Client: The site on this flavin reductase family protein from a Chloroflexota bacterium mixes positive and negative side chains with loops of small residues. How can a nanobody suit both the charges and the exposed backbone?

The target is: MDFDDREFRNALGMFPSGVTVITTGTEPNFVGMTAQSFSSLSLDPPLVLVCVDKGASVLPLLKDTAAFSVNILPDTAMDTSNYFASSKRPPPPHQFDEHEHVLGETGQPRLASATMVFDCSIHSVLEGGDHEIIVGEVKAFEQQSDEEPILFYGGNYRKMGPPDPSMSW

The starting nanobody is: QVQLVESGGALVQPGGSLRLSCAASGFTVSDYISRWYRQAPGKEREWVAGMAGDGSYTSYEDSVKGRFTISRDDARNTVYLQMNSLKPEDTAVYYCNVGDFVDYWGQGTQVTVSS

This is the structural model for those sequences.
Amino acid sequence: MDFDDREFRNALGMFPSGVTVITTGTEPNFVGMTAQSFSSLSLDPPLVLVCVDKGASVLPLLKDTAAFSVNILPDTAMDTSNYFASSKRPPPPHQFDEHEHVLGETGQPRLASATMVFDCSIHSVLEGGDHEIIVGEVKAFEQQSDEEPILFYGGNYRKMGPPDPSMSW
Amino acid sequence: QVQLVESGGALVQPGGSLRLSCAASGFTVSDYISRWYRQAPGKEREWVAGMAGDGSYTSYEDSVKGRFTISRDDARNTVYLQMNSLKPEDTAVYYCNVGDFVDYWGQGTQVTVSS
Repeated sequence: MDFDDREFRNALGMFPSGVTVITTGTEPNFVGMTAQSFSSLSLDPPLVLVCVDKGASVLPLLKDTAAFSVNILPDTAMDTSNYFASSKRPPPPHQFDEHEHVLGETGQPRLASATMVFDCSIHSVLEGGDHEIIVGEVKAFEQQSDEEPILFYGGNYRKMGPPDPSMSW
Repeated sequence: QVQLVESGGALVQPGGSLRLSCAASGFTVSDYISRWYRQAPGKEREWVAGMAGDGSYTSYEDSVKGRFTISRDDARNTVYLQMNSLKPEDTAVYYCNVGDFVDYWGQGTQVTVSS
């Protein structure tokens, strides 16, 4: 199959997503990575997944640690999203110096700014072309605020619009 | 004004070596993940190697592990692929890709391994 790479990327971006930061490591050497590839997977056992680029520097530490937290970002946290997406972020042990956190159930950072956190152990790692699929078993979760999530759509950050009562369930 | 240009592709004999270059302009390569892909005639394009923007981590497709090395010269804003012990199966157009959410592709350089 031979199609234009830019067109394919643009087509994928037509599916709006939330934005997460995946955190992992061993104190004081924690790393984080911004990810849009988060998905629920199973209710029993409770599984989620994230797809991680095979070139991502987080990947070896994530697999060695075998645990991670998923931090869902609010619409006020665009700078946090950009920070953890950037190769310019400081290496451990300084990556979280400016990012308040506590350790979750699996020992991984829960960002104070996150609205919802899932603490995971790695259940399995699956091949996915130029990415790996990291399946996590959720050991704990916590809602940290009622803030609205940040969205990513069409290559841009977006905010949710106000609720429309006519579109209630 | 962003551009990636691959070079260094050539015809080589089995067992030979080549170094491919991917020169970037309009952005800083070390801000992003660098990758090499290849596409053999009539086949799907496949990932070959990747390198973290900070240079701390590299990874390789199993069939090239131990033979190929991705590297980078930040001063020249250039990504390399050192290919050793080349086999006929390595014949392909090699493409450089750099980026994260937004990425850029080069136009490719032809590598042919044949006696």

Consultant: Everything I say about binding rests on a predicted score for the interface, and the structures too are computed, not measured. Numbering runs sequentially along each chain, without an antibody scheme.

At the start, the binder's D31, R35, R45 and D103 form salt bridges with the target's K88, D53, D5 and R9, respectively. Its I33, A52, Y57 and S59 meet the target stretch from D53 to P60, while framework residues Y37 and W47 rest against the target's D130.

Client: What does R to H at binder position 35 do?

Consultant: Predicted binding is greatly reduced. R35, in CDR1, pairs with the target's D53, and with histidine there is no reliable docked structure. Histidine is shorter and mostly neutral, so it probably cannot replace that salt bridge. The starting design remains the running best.

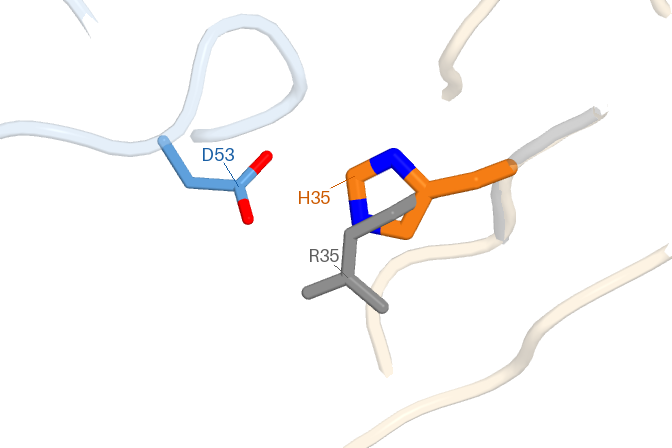
R to H at position 35 is overlaid on the earlier pose near target D53, with old side chains gray, new ones orange and target residues blue. In every panel, a dashed line is a polar contact in that particular model; the text goes by what most predictions agree on, which may be fewer bonds.

Client: And V to D at position 102, in CDR3?

Consultant: That design is expected to be a much stronger binder. Valine has no lasting contact, whereas aspartate forms a salt bridge with R6 on a target helix. The binder's neighboring D103 also gains a backbone hydrogen bond to R6. An acidic loop seems well matched to this arginine-bearing helix, and the variant becomes the running best.

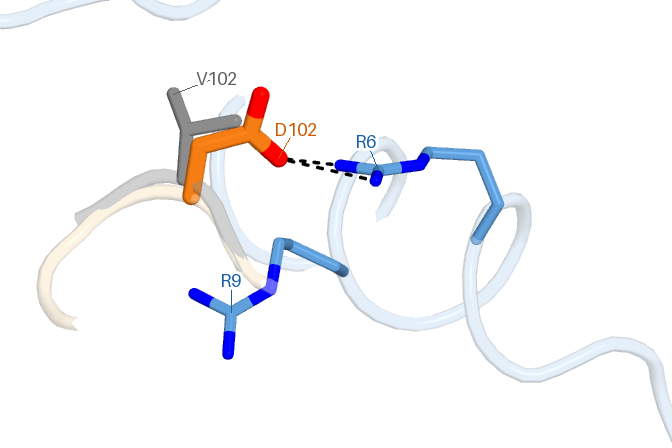
V to D at position 102 is shown with target R6 and R9.

Client: Suppose I to K at position 33 comes with G to P at position 53.

Consultant: The pair is far inferior by the score, and we keep the running best. The binder's I33 lies against the target's D53, G55 and A56, and its G53, in CDR2, grazes the target's S87. The variant has no dependable pose. Lysine may fit that snug patch poorly, or proline may strain the loop, but this round cannot separate them.

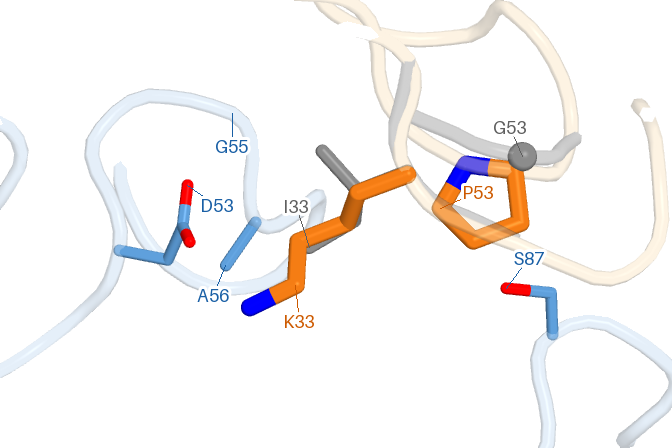
I to K at position 33 and G to P at position 53 are overlaid on the earlier pose near target D53, G55, A56 and S87.

Client: What about Y to R at position 32 with I to L at position 33?

Consultant: Predicted binding is sharply reduced, so neither is kept. Arginine loses the tyrosine's faint contact with the target's S87. Leucine still meets the target's D53 and G55 but misses A56, perhaps because it branches differently. Farther away, the binder's Y104 settles against R6, while its F101 loses a backbone hydrogen bond to R9. Either change could be responsible.

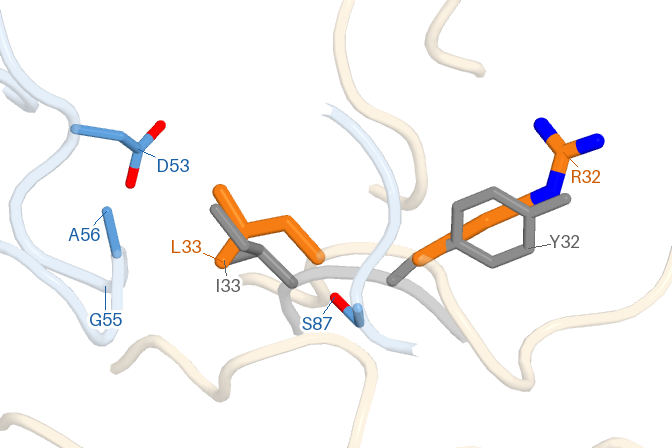
Y to R at position 32 and I to L at position 33 appear with target D53, G55, A56 and S87.

Client: How does S to N at position 30 fare?

Consultant: It is expected to be a weaker binder and is dropped. This CDR1 serine only brushes the target's S87, and asparagine makes no consistent contact. So small a difference does not really explain the result.

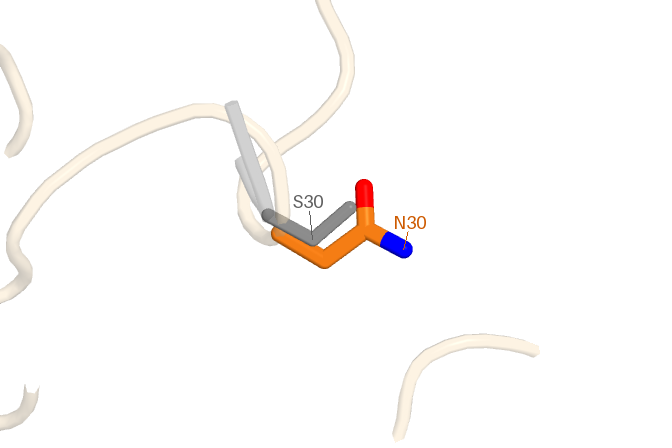
S to N at position 30 is shown, with no target residue near enough to draw.

Client: Take D to E at position 31 together with D to V at position 103.

Consultant: By the score, that is far inferior to the running best, which stands. The binder's D31 bridges to the target's K88 and hydrogen-bonds through its backbone to S87; its D103 bridges to R9 and bonds to R6. No trustworthy complex emerges for the variant. Glutamate keeps the charge but lengthens the reach, and valine removes a charge, so both are plausible causes.

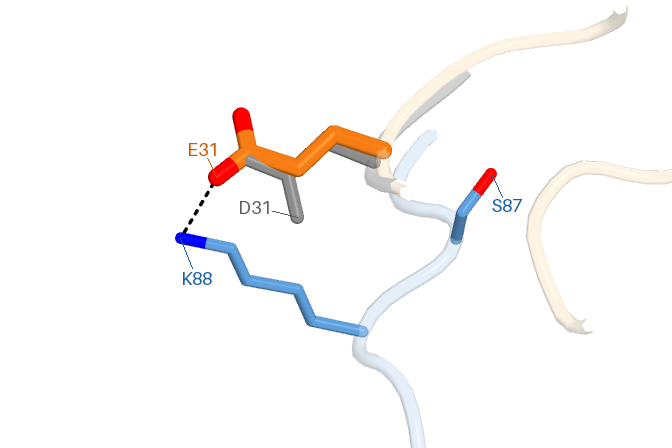
D to E at position 31 is shown beside target S87 and K88.

Client: And D to Y at position 31 with D to V at position 54?

Consultant: We expect a much weaker binder and carry neither forward. Tyrosine cannot make D31's salt bridge to the target's K88, and the binder's D54, in CDR2, only skims the target's S57 and S87. The lost bridge is a natural suspect, but with paired changes and an uncertain pose, that is only an inference.

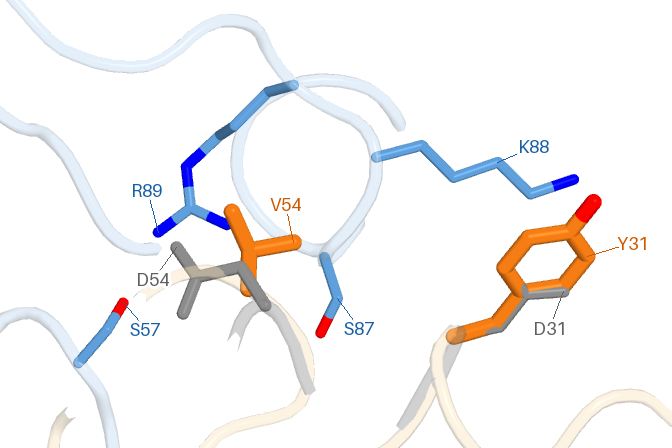
D to Y at position 31 and D to V at position 54 are overlaid on the earlier pose near target S57, S87, K88 and R89.

Client: What comes of T to E at position 28 and Y to G at position 32?

Consultant: Predicted binding is improved, and both enter the running best. In CDR1, E28 comes just within reach of the target's K88, where threonine had no regular partner. G32 grazes S87 as tyrosine did, and the binder's D31 stops packing against K88 while keeping the salt bridge. Extra negative charge near the lysine or a more flexible loop might help, though the contacts settle neither explanation.

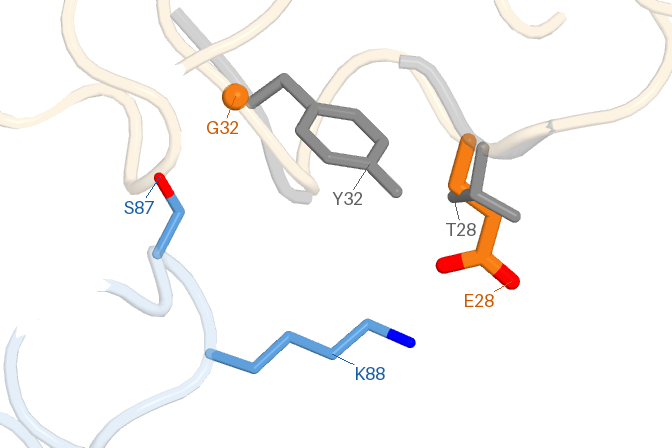
T to E at position 28 and Y to G at position 32 appear with target S87 and K88.

Client: What happens with Y to S at position 57?

Consultant: The variant is far inferior by the score and is set aside. This CDR2 tyrosine lies across the target's G55, S57 and P60, and with serine the binder cannot be placed reliably. A broad ring suits glycine and proline surfaces, which serine is probably too small to cover.

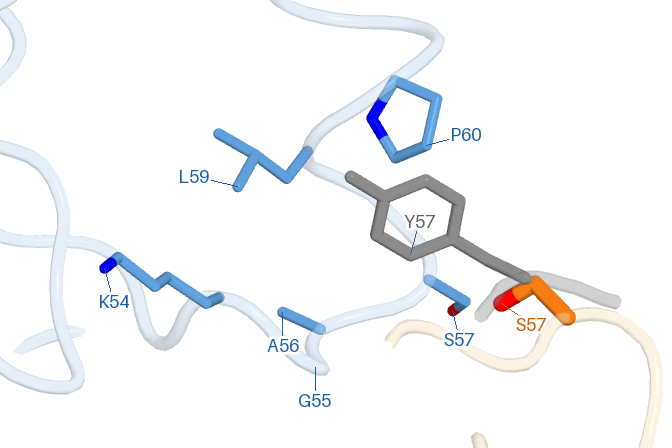
Y to S at position 57 is shown with target K54, G55, A56, S57, L59 and P60.

Client: And D to P at position 31?

Consultant: Predicted binding is heavily reduced, leaving the running best in place. Proline removes the charge that pairs with the target's K88 and restricts the backbone, and the pose becomes uncertain. This isolated change supports aspartate here, although charge and loop shape could both matter.

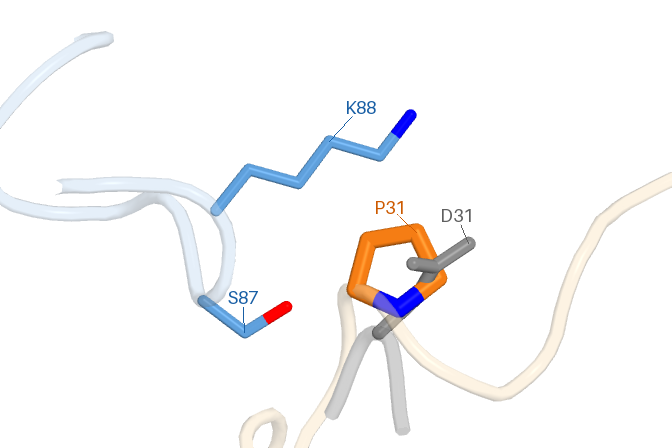
D to P at position 31 is shown near target S87 and K88.

Client: Consider F to Y at position 101 plus D to Y at position 103.

Consultant: The result is expected to be a weaker binder, so it is not kept. Y101 preserves phenylalanine's backbone hydrogen bond to the target's R9 and its packing on A85. Y103 hydrogen-bonds to the target's D53 but gives up aspartate's links to R6 and R9, and the binder's D102 loses its bridge to R6. That weakened charge pairing is a likely cause, though neither change is tested alone.

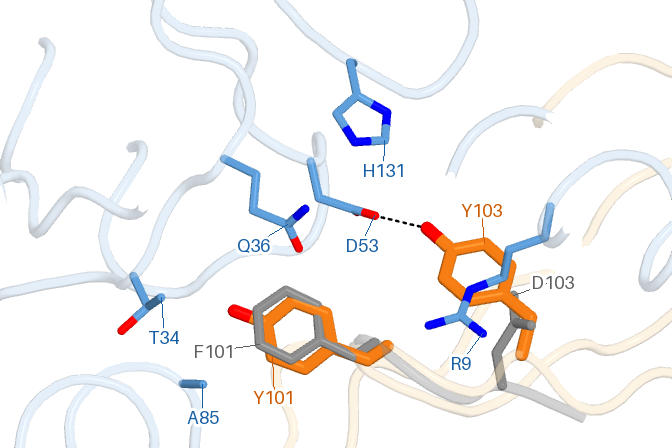
F to Y at position 101 and D to Y at position 103 appear with target R9, T34, Q36, D53, A85 and H131.

Client: How about D to N at position 100 with Y to E at position 104?

Consultant: Their predicted binding is greatly reduced, and both are discarded. In CDR3, D100 hydrogen-bonds to the target's S87, while asparagine only brushes A85 and S87. E104 turns tyrosine's slight contact with R6 into a salt bridge, but the binder's D103 loses its backbone bond to that arginine. A new salt bridge evidently does not guarantee a better design.

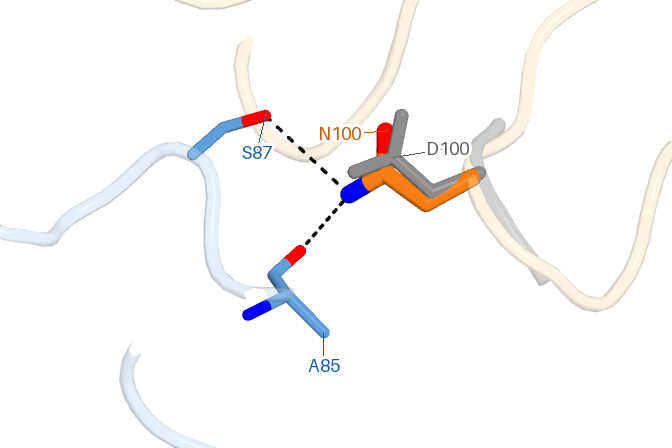
D to N at position 100 is shown with target A85 and S87.

Client: What does E to D at position 28 give?

Consultant: Predicted binding is essentially unchanged, and E28 stays. The shorter aspartate keeps the charge but loses the glancing contact with the target's K88, which suggests that contact matters little.

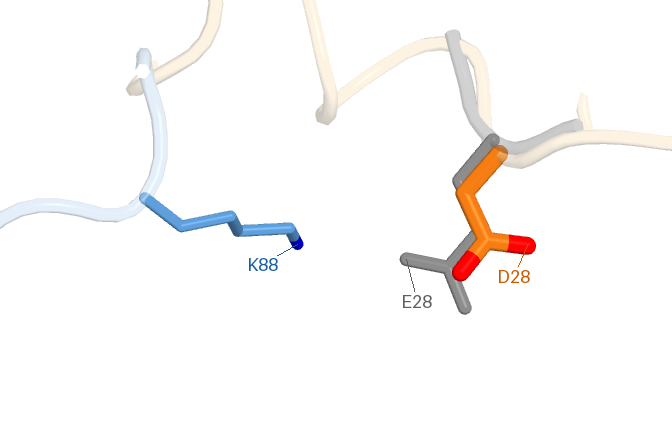
E to D at position 28 is shown near target K88.

Client: And F to M at position 101?

Consultant: Methionine is superior by the score and joins the running best. It retains the backbone hydrogen bond to the target's R9 and the packing on A85, and also reaches the target's F152. The binder's D100 adds a hydrogen bond to the backbone of S87. A flexible nonpolar chain may fit this spot better than a rigid ring.

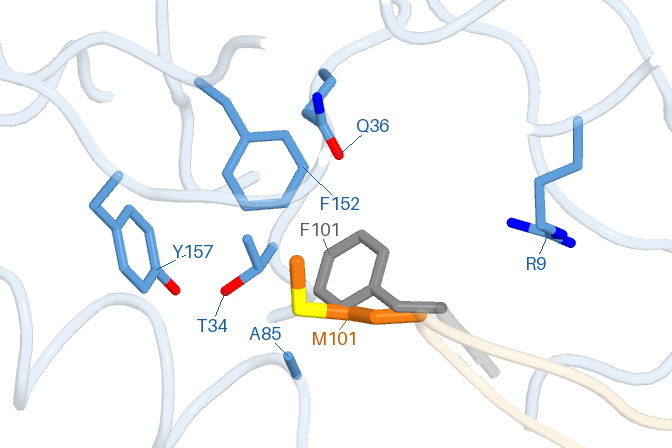
F to M at position 101 appears with target R9, T34, Q36, A85, F152 and Y157.

Client: What follows from D to Y at position 102?

Consultant: It is expected to be a far weaker binder, so aspartate stays. Tyrosine trades the salt bridge to the target's R6 for packing on R9 and a hydrogen bond to D130. The binder's E28 gains a bridge to K88, but its D100 lets go of S87 and its M101 leaves A85. The bulky ring appears to shift CDR3 away from its partners.

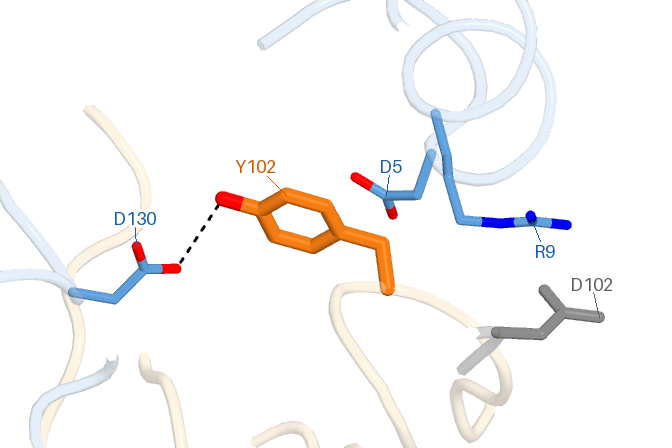
D to Y at position 102 is shown with target D5, R9 and D130, the old binder overlaid on the new pose.

Client: And Y to I at position 57?

Consultant: Predicted binding is severely reduced, and the running best holds. Tyrosine covers the target's G55 and P60, whereas isoleucine yields no convincing pose. Taken with serine, this suggests that the patch needs tyrosine's flat shape and reach, beyond mere hydrophobicity.

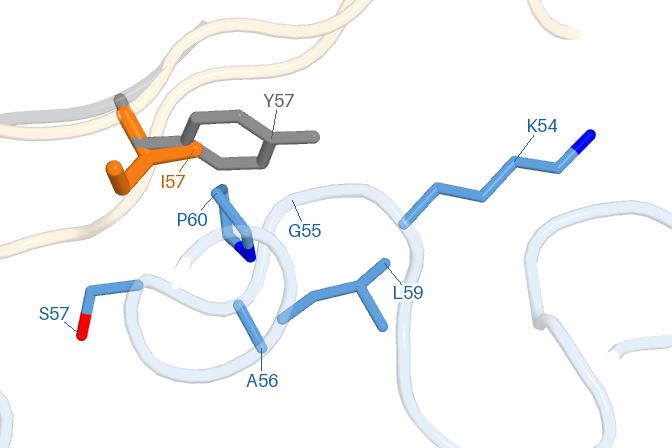
Y to I at position 57 is shown with target K54, G55, A56, S57, L59 and P60.

Client: Which design is best overall?

Consultant: The one carrying T to E at position 28, Y to G at position 32, F to M at position 101 and V to D at position 102. It is expected to be a much stronger binder than the start, and its interface is predicted with confidence.

Its sequence is: QVQLVESGGALVQPGGSLRLSCAASGFEVSDGISRWYRQAPGKEREWVAGMAGDGSYTSYEDSVKGRFTISRDDARNTVYLQMNSLKPEDTAVYYCNVGDMDDYWGQGTQVTVSS

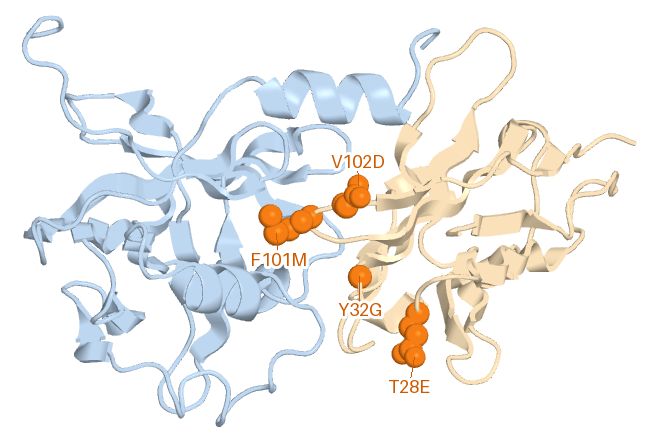
The final complex shows the target in pale blue, the binder in pale orange and side chains that differ from the start as orange spheres.

Client: So what does this target want from a binder?

Consultant: The predictions favor well-placed complementary charges: binder D102 and D103 facing target R6 and R9, binder D31 facing K88, and binder R35 facing D53. They favor flexible, nonpolar methionine at 101 against the target's A85 and F152, and the tyrosine ring at 57 over G55 and P60. Binder I33 on the D53 to A56 stretch and D100 at S87 also look worth keeping, though they change only in pairs. Either acid serves at 28. The binder's framework contacts with D5, K54 and D130 persist but are untested.

Avoid removing the charges at 31, 35, 102 and 103, replacing the ring at 57 with a smaller side chain, or adding a contact at the cost of those CDR3 already makes.